Q: The target is a sortase domain-containing protein from Clostridium perfringens: MEKEKKSTFEIFSVYQENAKDLESEIKTKFSNKEDYEKYLKEQEAKSLFKRDGIDLNSNDRILTLITCGYDFVNARIVVVAKEID

The starting design is a 71-residue minibinder: SPFVNNPQDGNRVRVFFQDLDGADDKPLASATLKRKSEGPVVVEIDEDEDLDEETQEELVAMMRELFKEAQ

Predicted starting complex, target first:
Amino acid sequence: MEKEKKSTFEIFSVYQENAKDLESEIKTKFSNKEDYEKYLKEQEAKSLFKRDGIDLNSNDRILTLITCGYDFVNARIVVVAKEID
Amino acid sequence: SPFVNNPQDGNRVRVFFQDLDGADDKPLASATLKRKSEGPVVVEIDEDEDLDEETQEELVAMMRELFKEAQ
């Protein structure tokens, strides 16, 4: 195989949260562009760090990674990134 | 929710893609963290391959390190 399908995602949010709260905050369906843009901004606002100049809009495809954290019971570390190919 | 890691899975990572149309919970084949002395931290994904154990461990380690750095 001469080429691989690779996609590049720029990380814009890193945070930790309780799994129960996270369950209601991670959405898998969106009613419209406004709903999705609101979700993107909420994910960015949760981040422990901020990036000047990050532009998030309804056309962005994102990657969400979730794993267990160590700071408290049922902690989850979340990393969210937007596709930049 | 299936999109939040089950506590019994401990060191595993849930990986999914999202856009306006919804979310795809797909196996990831490989992921690479790229960090430059300046500029953004990126994750490079090979979407054609299944996620193996070594890649799972690397992703978990990356996520934990990024979280420590952000505090």

How does it sit?

A: Binder strand 1 pairs with the target's backbone from Ile62 to Ile66, and strand 3 from Ser7 to Ile11. The binder's helix lays Met63 and Phe67 on a largely hydrophobic patch around target Ile77. All structures and binding outcomes here are predictions, with no measurements behind them. Edited residues belong to the binder, and the partners they touch belong to the target.

Q: What comes of proline 7 to leucine and arginine 14 to phenylalanine?

A: Pro7 has no steady partner, and Arg14 pairs backbones with Ile66. Computed binding holds level, so the start remains the parent, the design each trial builds on. Leu7 reaches Thr67, Cys68 and Arg76 to no evident benefit. Phe14 keeps the pairing, which needs no particular side chain.

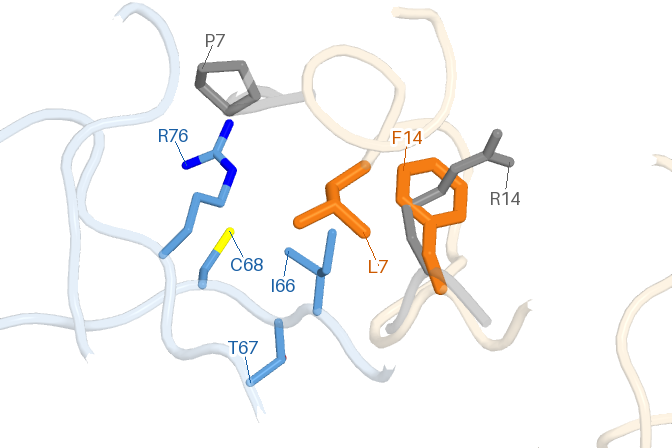
Proline 7 to leucine and arginine 14 to phenylalanine, old side chains gray and new orange, with target Ile66, Thr67, Cys68 and Arg76 in blue. Here and below, any dashes link polar atoms that lie close in one sampled model; some don't hold up in repeat predictions, and the text doesn't count them.

Q: And arginine 12 to glycine, phenylalanine 17 to leucine, leucine 20 to phenylalanine and proline 40 to valine?

A: Arg12's backbone bonds to Thr67; Phe17 touches Phe9, Arg61 and Leu63; Leu20 meets Asn32, Lys33 and Tyr36; Pro40 rests on Glu10. Predicted stability is about the same. Phe20 adds Phe30 and Ser31, but Leu17 leaves Arg61 and binder Gln18 loses hydrogen bonds, perhaps cancelling any gain.

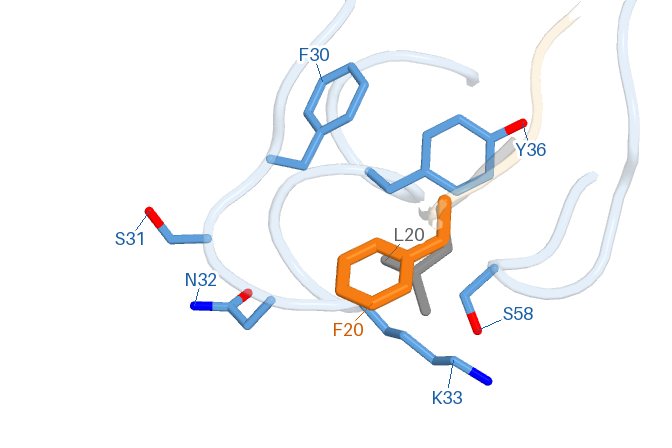
Leucine 20 to phenylalanine, beside target Phe30, Lys33 and Tyr36.

Q: What about arginine 14 to phenylalanine, phenylalanine 16 to isoleucine, proline 40 to arginine and valine 60 to alanine?

A: Arg14 pairs with Ile66, Phe16 lies against Ile26, Thr64 and Ile66, Pro40 meets Glu10, and Val60 grazes Thr67. Computed binding goes up, and all four edits enter the parent. Strand pairing persists, Arg40 forms a salt bridge with Glu10, and Ala60 settles on Thr67. Ile16 sheds the ring's contacts while binder Phe3 gains Glu23, Ile26 and Ile66. Smaller side chains may allow a closer fit, though no edit is isolated.

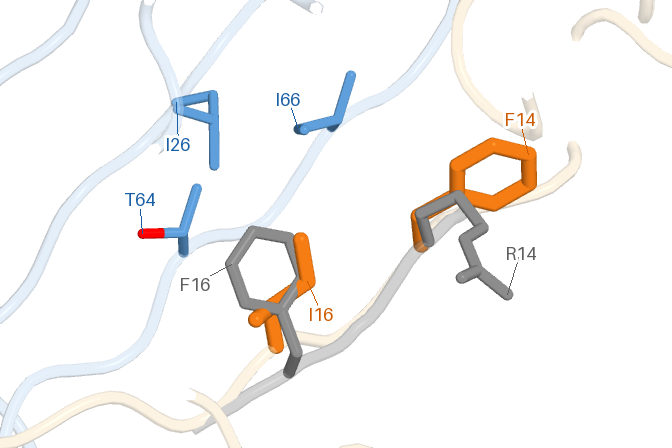
Phenylalanine 16 to isoleucine and arginine 14 to phenylalanine, with target Ile26, Thr64 and Ile66.

Q: Phenylalanine 17 to leucine, leucine 20 to proline, aspartate 46 to asparagine and phenylalanine 67 to leucine?

A: Phe17 reaches Arg61, Leu20 lies by Tyr36, Asp46 sits near the like-charged Glu4, and Phe67 covers Val14 through Gln16, Leu48 and Ile77. Computed binding hardly moves. Packing on Arg61, Asn32, Lys33 and Leu48 thins, which Asn46 may offset by replacing repulsion with a hydrogen bond to Glu4.

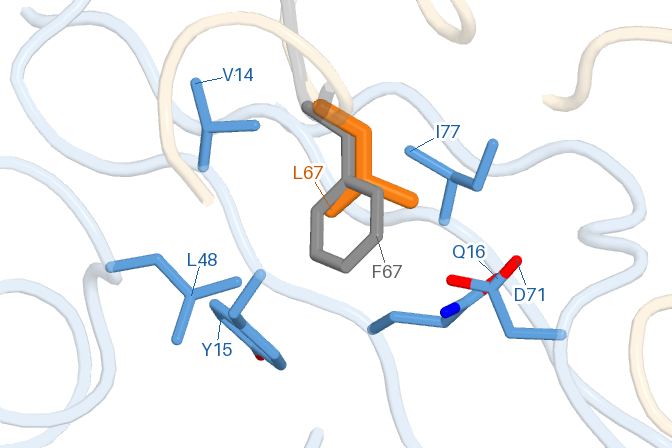
Phenylalanine 67 to leucine, among target Val14, Leu48 and Ile77.

Q: How about phenylalanine 14 to arginine, isoleucine 16 to phenylalanine, alanine 60 to valine and glutamate 69 to alanine?

A: Phe14 and Ile16 pair with Ile66 and Thr64, Ala60 touches Thr67, and Glu69 has no steady partner. The set is predicted to destabilize the complex. Phe16 regains packing, but Val60 only brushes Thr67, and binder Phe3 and Gly10 lose backbone hydrogen bonds. Binder Arg40 is still present, so it probably cannot explain the earlier gain alone.

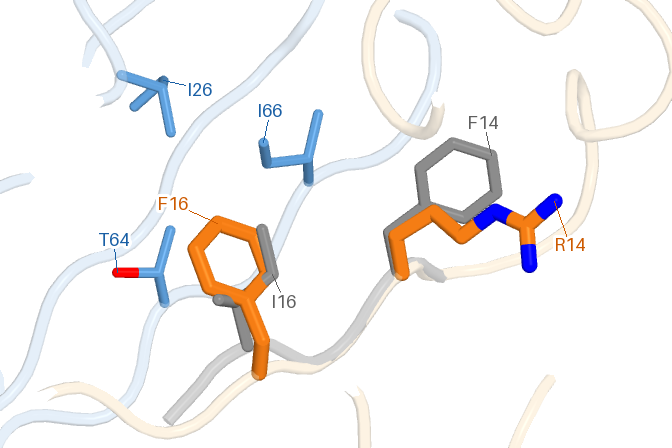
Isoleucine 16 to phenylalanine and phenylalanine 14 to arginine, with target Ile26, Thr64 and Ile66.

Q: Glutamine 18 to phenylalanine, with glutamine 71 to asparagine?

A: Gln18 hydrogen-bonds to Tyr39, Thr64 and the Lys27 backbone, and Gln71 to Asp71. Computed binding goes down. Those bonds vanish as Phe18 meets Phe30 and Asn71 meets Leu48. A bulky ring may fit poorly among position 18's polar partners, though either edit could contribute.

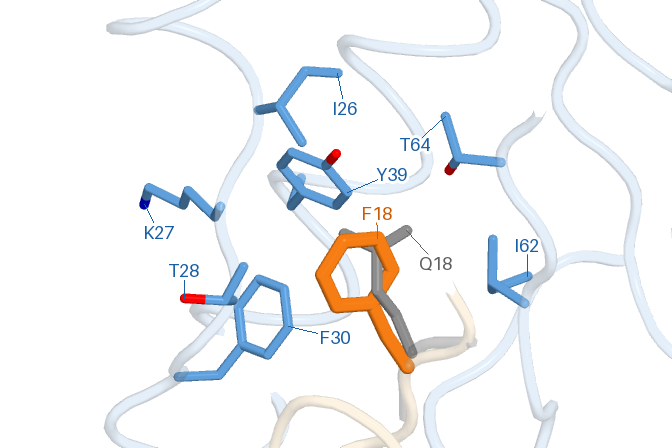
Glutamine 18 to phenylalanine, near target Lys27, Phe30, Tyr39 and Thr64.

Q: What of valine 4 to leucine, arginine 40 to glutamine, valine 41 to arginine and valine 43 to methionine?

A: Val4 touches Ala19, Lys20 and Glu23, Arg40 bridges to Glu10, and Val41 and Val43 pair with Ile11 and Phe9. The prediction is essentially unchanged. Leu4 keeps the same partners, Gln40 hydrogen-bonds to Glu10, and both pairings survive. This stretch of strand 3 seems to rely mainly on its backbone.

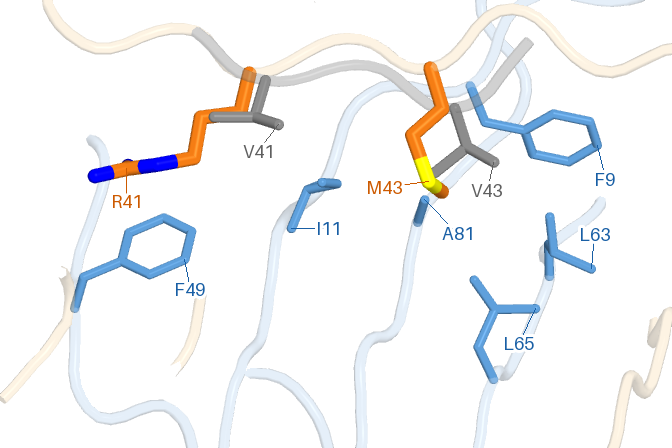
Valine 43 to methionine and valine 41 to arginine, by target Phe9, Ile11 and Leu65.

Q: Phenylalanine 17 to alanine, arginine 40 to glutamate, arginine 64 to lysine and phenylalanine 67 to methionine?

A: Phe17 covers Phe9 and Leu63, Arg40 bridges to Glu10, Arg64 hydrogen-bonds to Tyr70 and the Cys68 backbone, and Phe67 reaches Val14. Computed binding falls. Ala17 makes little contact, Lys64 loses both bonds, and Met67 trades Val14 for Tyr70. Glu40 bridges to Arg51 but faces the like-charged Glu10. Lost packing and hydrogen bonding are both plausible causes.

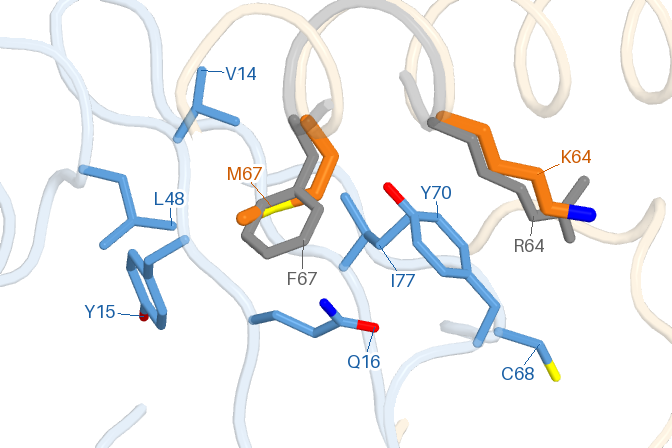
Phenylalanine 67 to methionine and arginine 64 to lysine, with target Val14, Cys68, Tyr70 and Ile77.

Q: And phenylalanine 17 to leucine, leucine 20 to phenylalanine, arginine 40 to valine and isoleucine 45 to valine?

A: Phe17 and Ile45 share Phe9 and Leu63, Leu20 lies by Tyr36, and Arg40 bridges to Glu10. Predicted stability stays near the parent's. Leu17 keeps both hydrophobic partners, Val45 leaves Leu63, and Phe20 spreads onto Phe30. Val40 cannot form the salt bridge, which therefore looks dispensable.

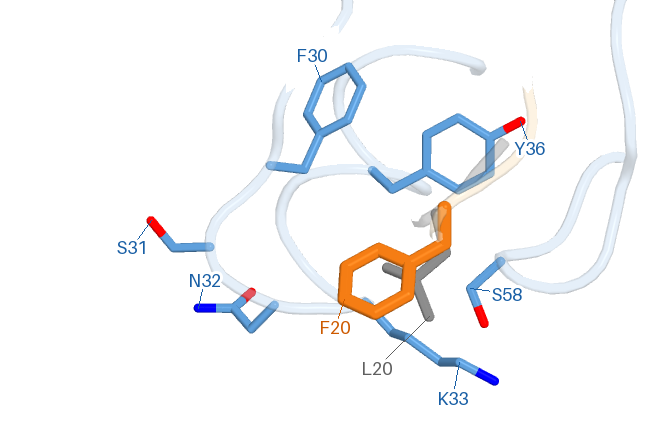
Leucine 20 to phenylalanine, alongside target Phe30, Ser31 and Tyr36.

Q: What follows from asparagine 11 to valine, leucine 20 to threonine, glutamate 47 to leucine and aspartate 48 to glutamate?

A: Asn11 grazes Thr67, and Leu20 touches Asn32, Lys33 and Tyr36. Glu47 and Asp48 bond to the Lys5 backbone, and Glu47 bridges to Arg61. These edits are predicted to destabilize the complex. Val11 has no steady partner, Thr20 retains only Tyr36, and Leu47 and Glu48 scarcely reach Lys5. Losing that loop's polar anchors is a likely cost.

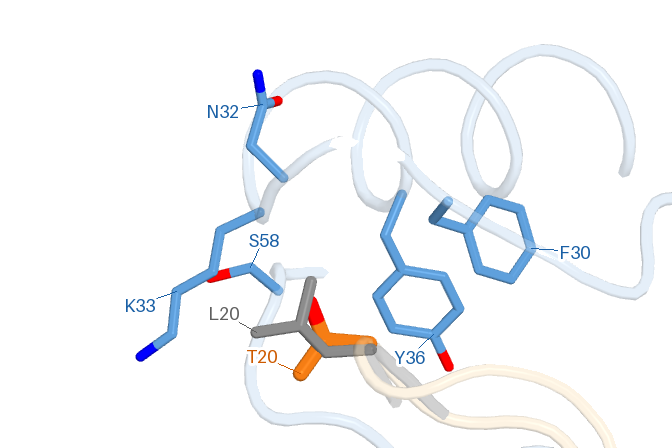
Leucine 20 to threonine, near target Asn32, Lys33 and Tyr36.

Q: Glutamine 18 to tyrosine, aspartate 19 to isoleucine, valine 42 to isoleucine and glutamate 47 to leucine?

A: Gln18 bonds to Lys27, Tyr39 and Thr64, Asp19 touches Arg61, Val42 meets Thr8 and Glu10, and Glu47 holds Lys5 and Arg61. Computed binding goes down sharply. Both isoleucines keep the old partners, but Tyr18 swaps side-chain hydrogen bonds for packing on Thr28, Phe30 and Tyr36, and Leu47 loses steady contact. Disrupting two polar sites together may explain the size of the drop.

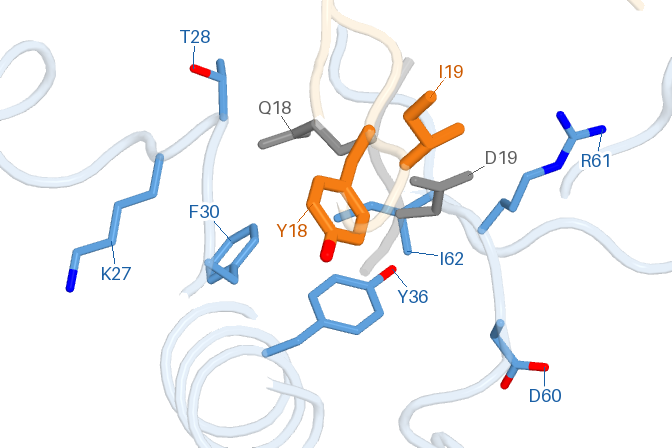
Glutamine 18 to tyrosine and aspartate 19 to isoleucine, with target Thr28, Phe30, Tyr36 and Arg61.

Q: How about valine 4 to leucine, phenylalanine 17 to alanine, leucine 20 to methionine and methionine 63 to tryptophan?

A: Val4 lies by Ala19, Phe17 on Phe9 and Leu63, Leu20 by Tyr36, and Met63 against Leu65 through Thr67 and Val79. The combination is predicted to destabilize the complex greatly. Leu4 and Met20 preserve their contacts, while Ala17 loses nearly all of its packing and Trp63 loses Ile66. A cavity at 17, possibly with crowding at 63, could be responsible.

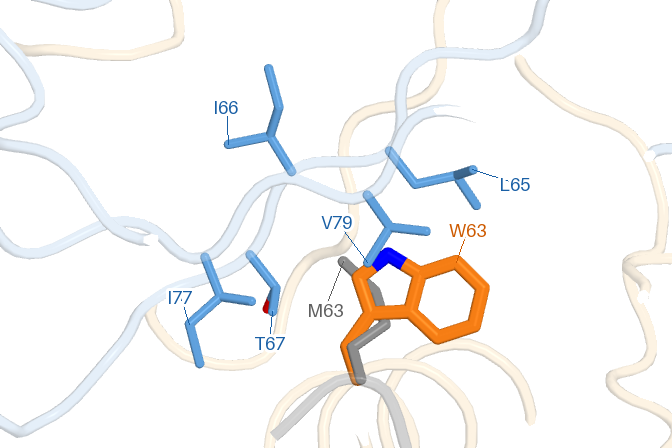
Methionine 63 to tryptophan, among target Leu65, Ile66, Thr67 and Val79.

Q: Valine 4 to leucine, phenylalanine 17 to leucine, leucine 20 to phenylalanine and arginine 40 to lysine?

A: In order, the old residues' partners include Lys20, Phe9, Tyr36 and Glu10. No clear change in computed binding results. Leu4 leaves Lys20, Leu17 keeps its partners, and Lys40 touches Glu10 without a salt bridge. Phe20 again broadens its contacts while binder Gln18 loses hydrogen bonds, perhaps an even trade.

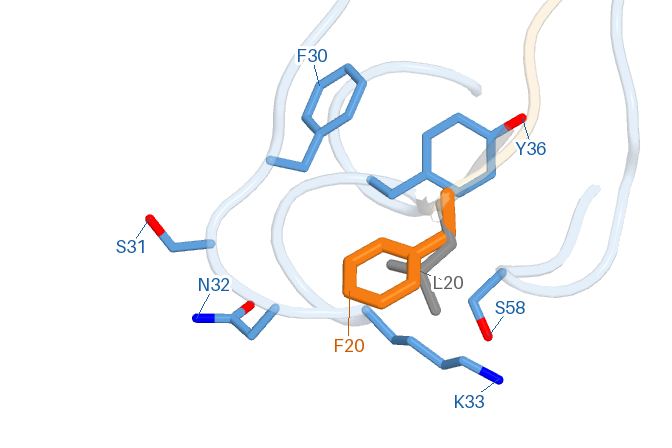
Leucine 20 to phenylalanine, with target Phe30, Asn32 and Tyr36.

Q: What about just phenylalanine 17 to leucine and phenylalanine 67 to leucine?

A: Phe17 touches Phe9, Arg61 and Leu63, while Phe67 spans Val14 through Gln16, Leu48 and Ile77. Computed binding stays level. The leucines keep all of these except Arg61 and Leu48, suggesting that hydrophobic bulk suffices without an aromatic ring.

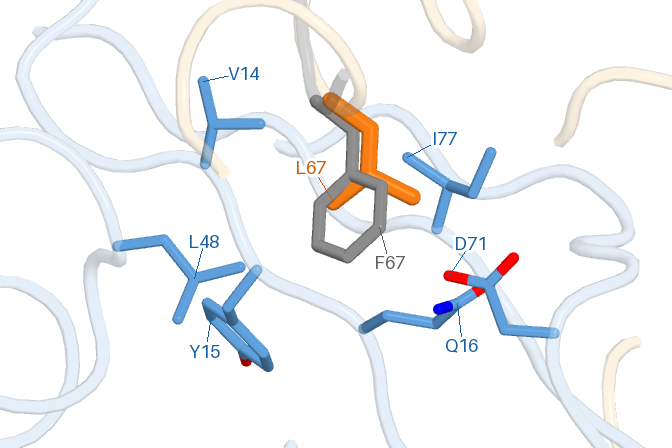
Phenylalanine 67 to leucine, beside target Val14, Gln16, Leu48 and Ile77.

Q: Valine 41 to tyrosine and aspartate 48 to glutamate?

A: Val41 pairs with and leans on Ile11, and Asp48 touches Glu4 and bonds to the Lys5 backbone. The complex is predicted to be about as stable as before. Tyr41 holds Ile11 in the same way, and Glu48 touches Lys5 without the bond, which appears unnecessary.

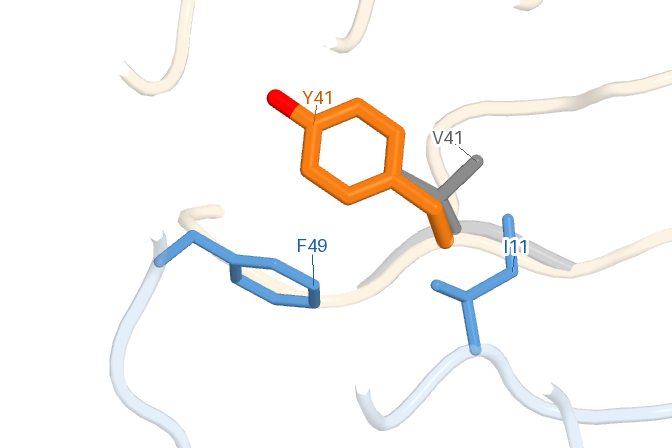
Valine 41 to tyrosine, near target Ile11 and Phe49.

Q: Valine 4 to alanine and glutamine 18 to threonine?

A: Val4 touches Ala19, Lys20 and Glu23, and Gln18 bonds to Lys27, Tyr39 and Thr64 while pairing with Ile62. The pair is predicted to stabilize the complex, and both edits join the parent. Thr18 gives up the side-chain bonds but keeps Ile62, touches Phe30 and bonds through its backbone to Tyr36. The backbones of binder Ala4 and Pro2 now bond to Arg76, and binder Asn5 bonds to Asn74. A smaller residue at 4 may let the N-terminal loop resettle.

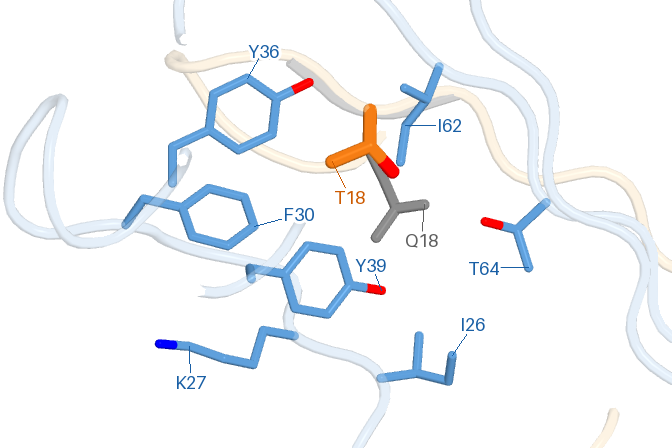
Glutamine 18 to threonine, among target Phe30, Tyr36, Tyr39 and Ile62.

Q: Proline 7 to leucine and threonine 18 to glutamine?

A: Pro7 now touches Cys68, and Thr18 lies against Phe30 and Ile62. Computed binding is little changed, so the parent stays. Leu7 adds Arg76, and Gln18 recovers its hydrogen bonds. This hints that binder Ala4 matters more than Thr18 in the preceding gain, though the edit at 7 clouds the comparison.

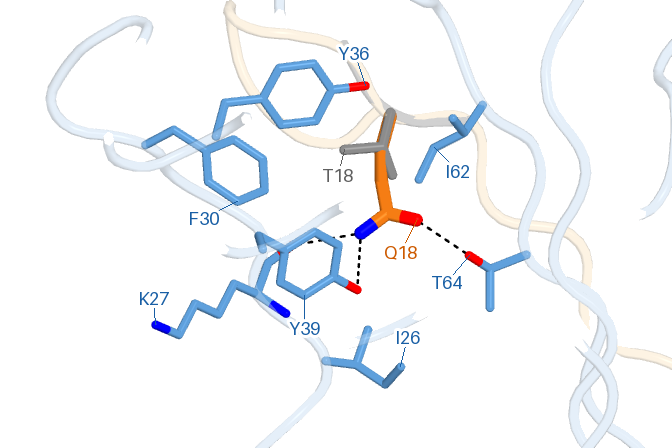
Threonine 18 to glutamine, with target Lys27, Tyr39, Ile62 and Thr64.

Q: Which design comes out best overall?

A: It carries Ala4, Phe14, Ile16, Thr18, Arg40 and Ala60, with higher computed binding than the start and a confidently predicted interface: SPFANNPQDGNRVFVIFTDLDGADDKPLASATLKRKSEGRVVVEIDEDEDLDEETQEELAAMMRELFKEAQ

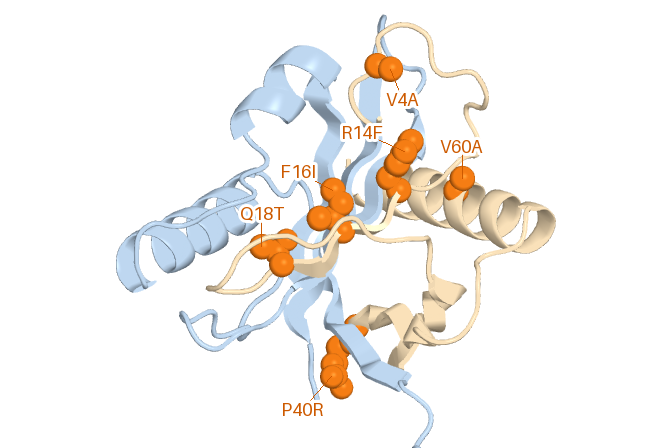
The whole final complex, target pale blue and binder pale orange, with side chains that differ from the start as orange spheres.

Q: What does this target want from a binder?

A: The predictions favor two binder strands paired with the target's backbone, supported by sizeable hydrophobic side chains: phenylalanine or leucine at binder positions 17 and 67, and methionine at 63. They favor keeping binder Glu47 against target Arg61 and binder Arg64 against target Cys68 and Tyr70, with threonine or glutamine at 18. The gains come with smaller residues, including alanine at 4 and 60 and isoleucine at 16, while 20, 40 and 41 tolerate variety.

They disfavor designs with alanine at 17, aromatic rings at 18, leucine at 47 or tryptophan at 63. Because the edits come in groups, each preference for a single position remains an inference.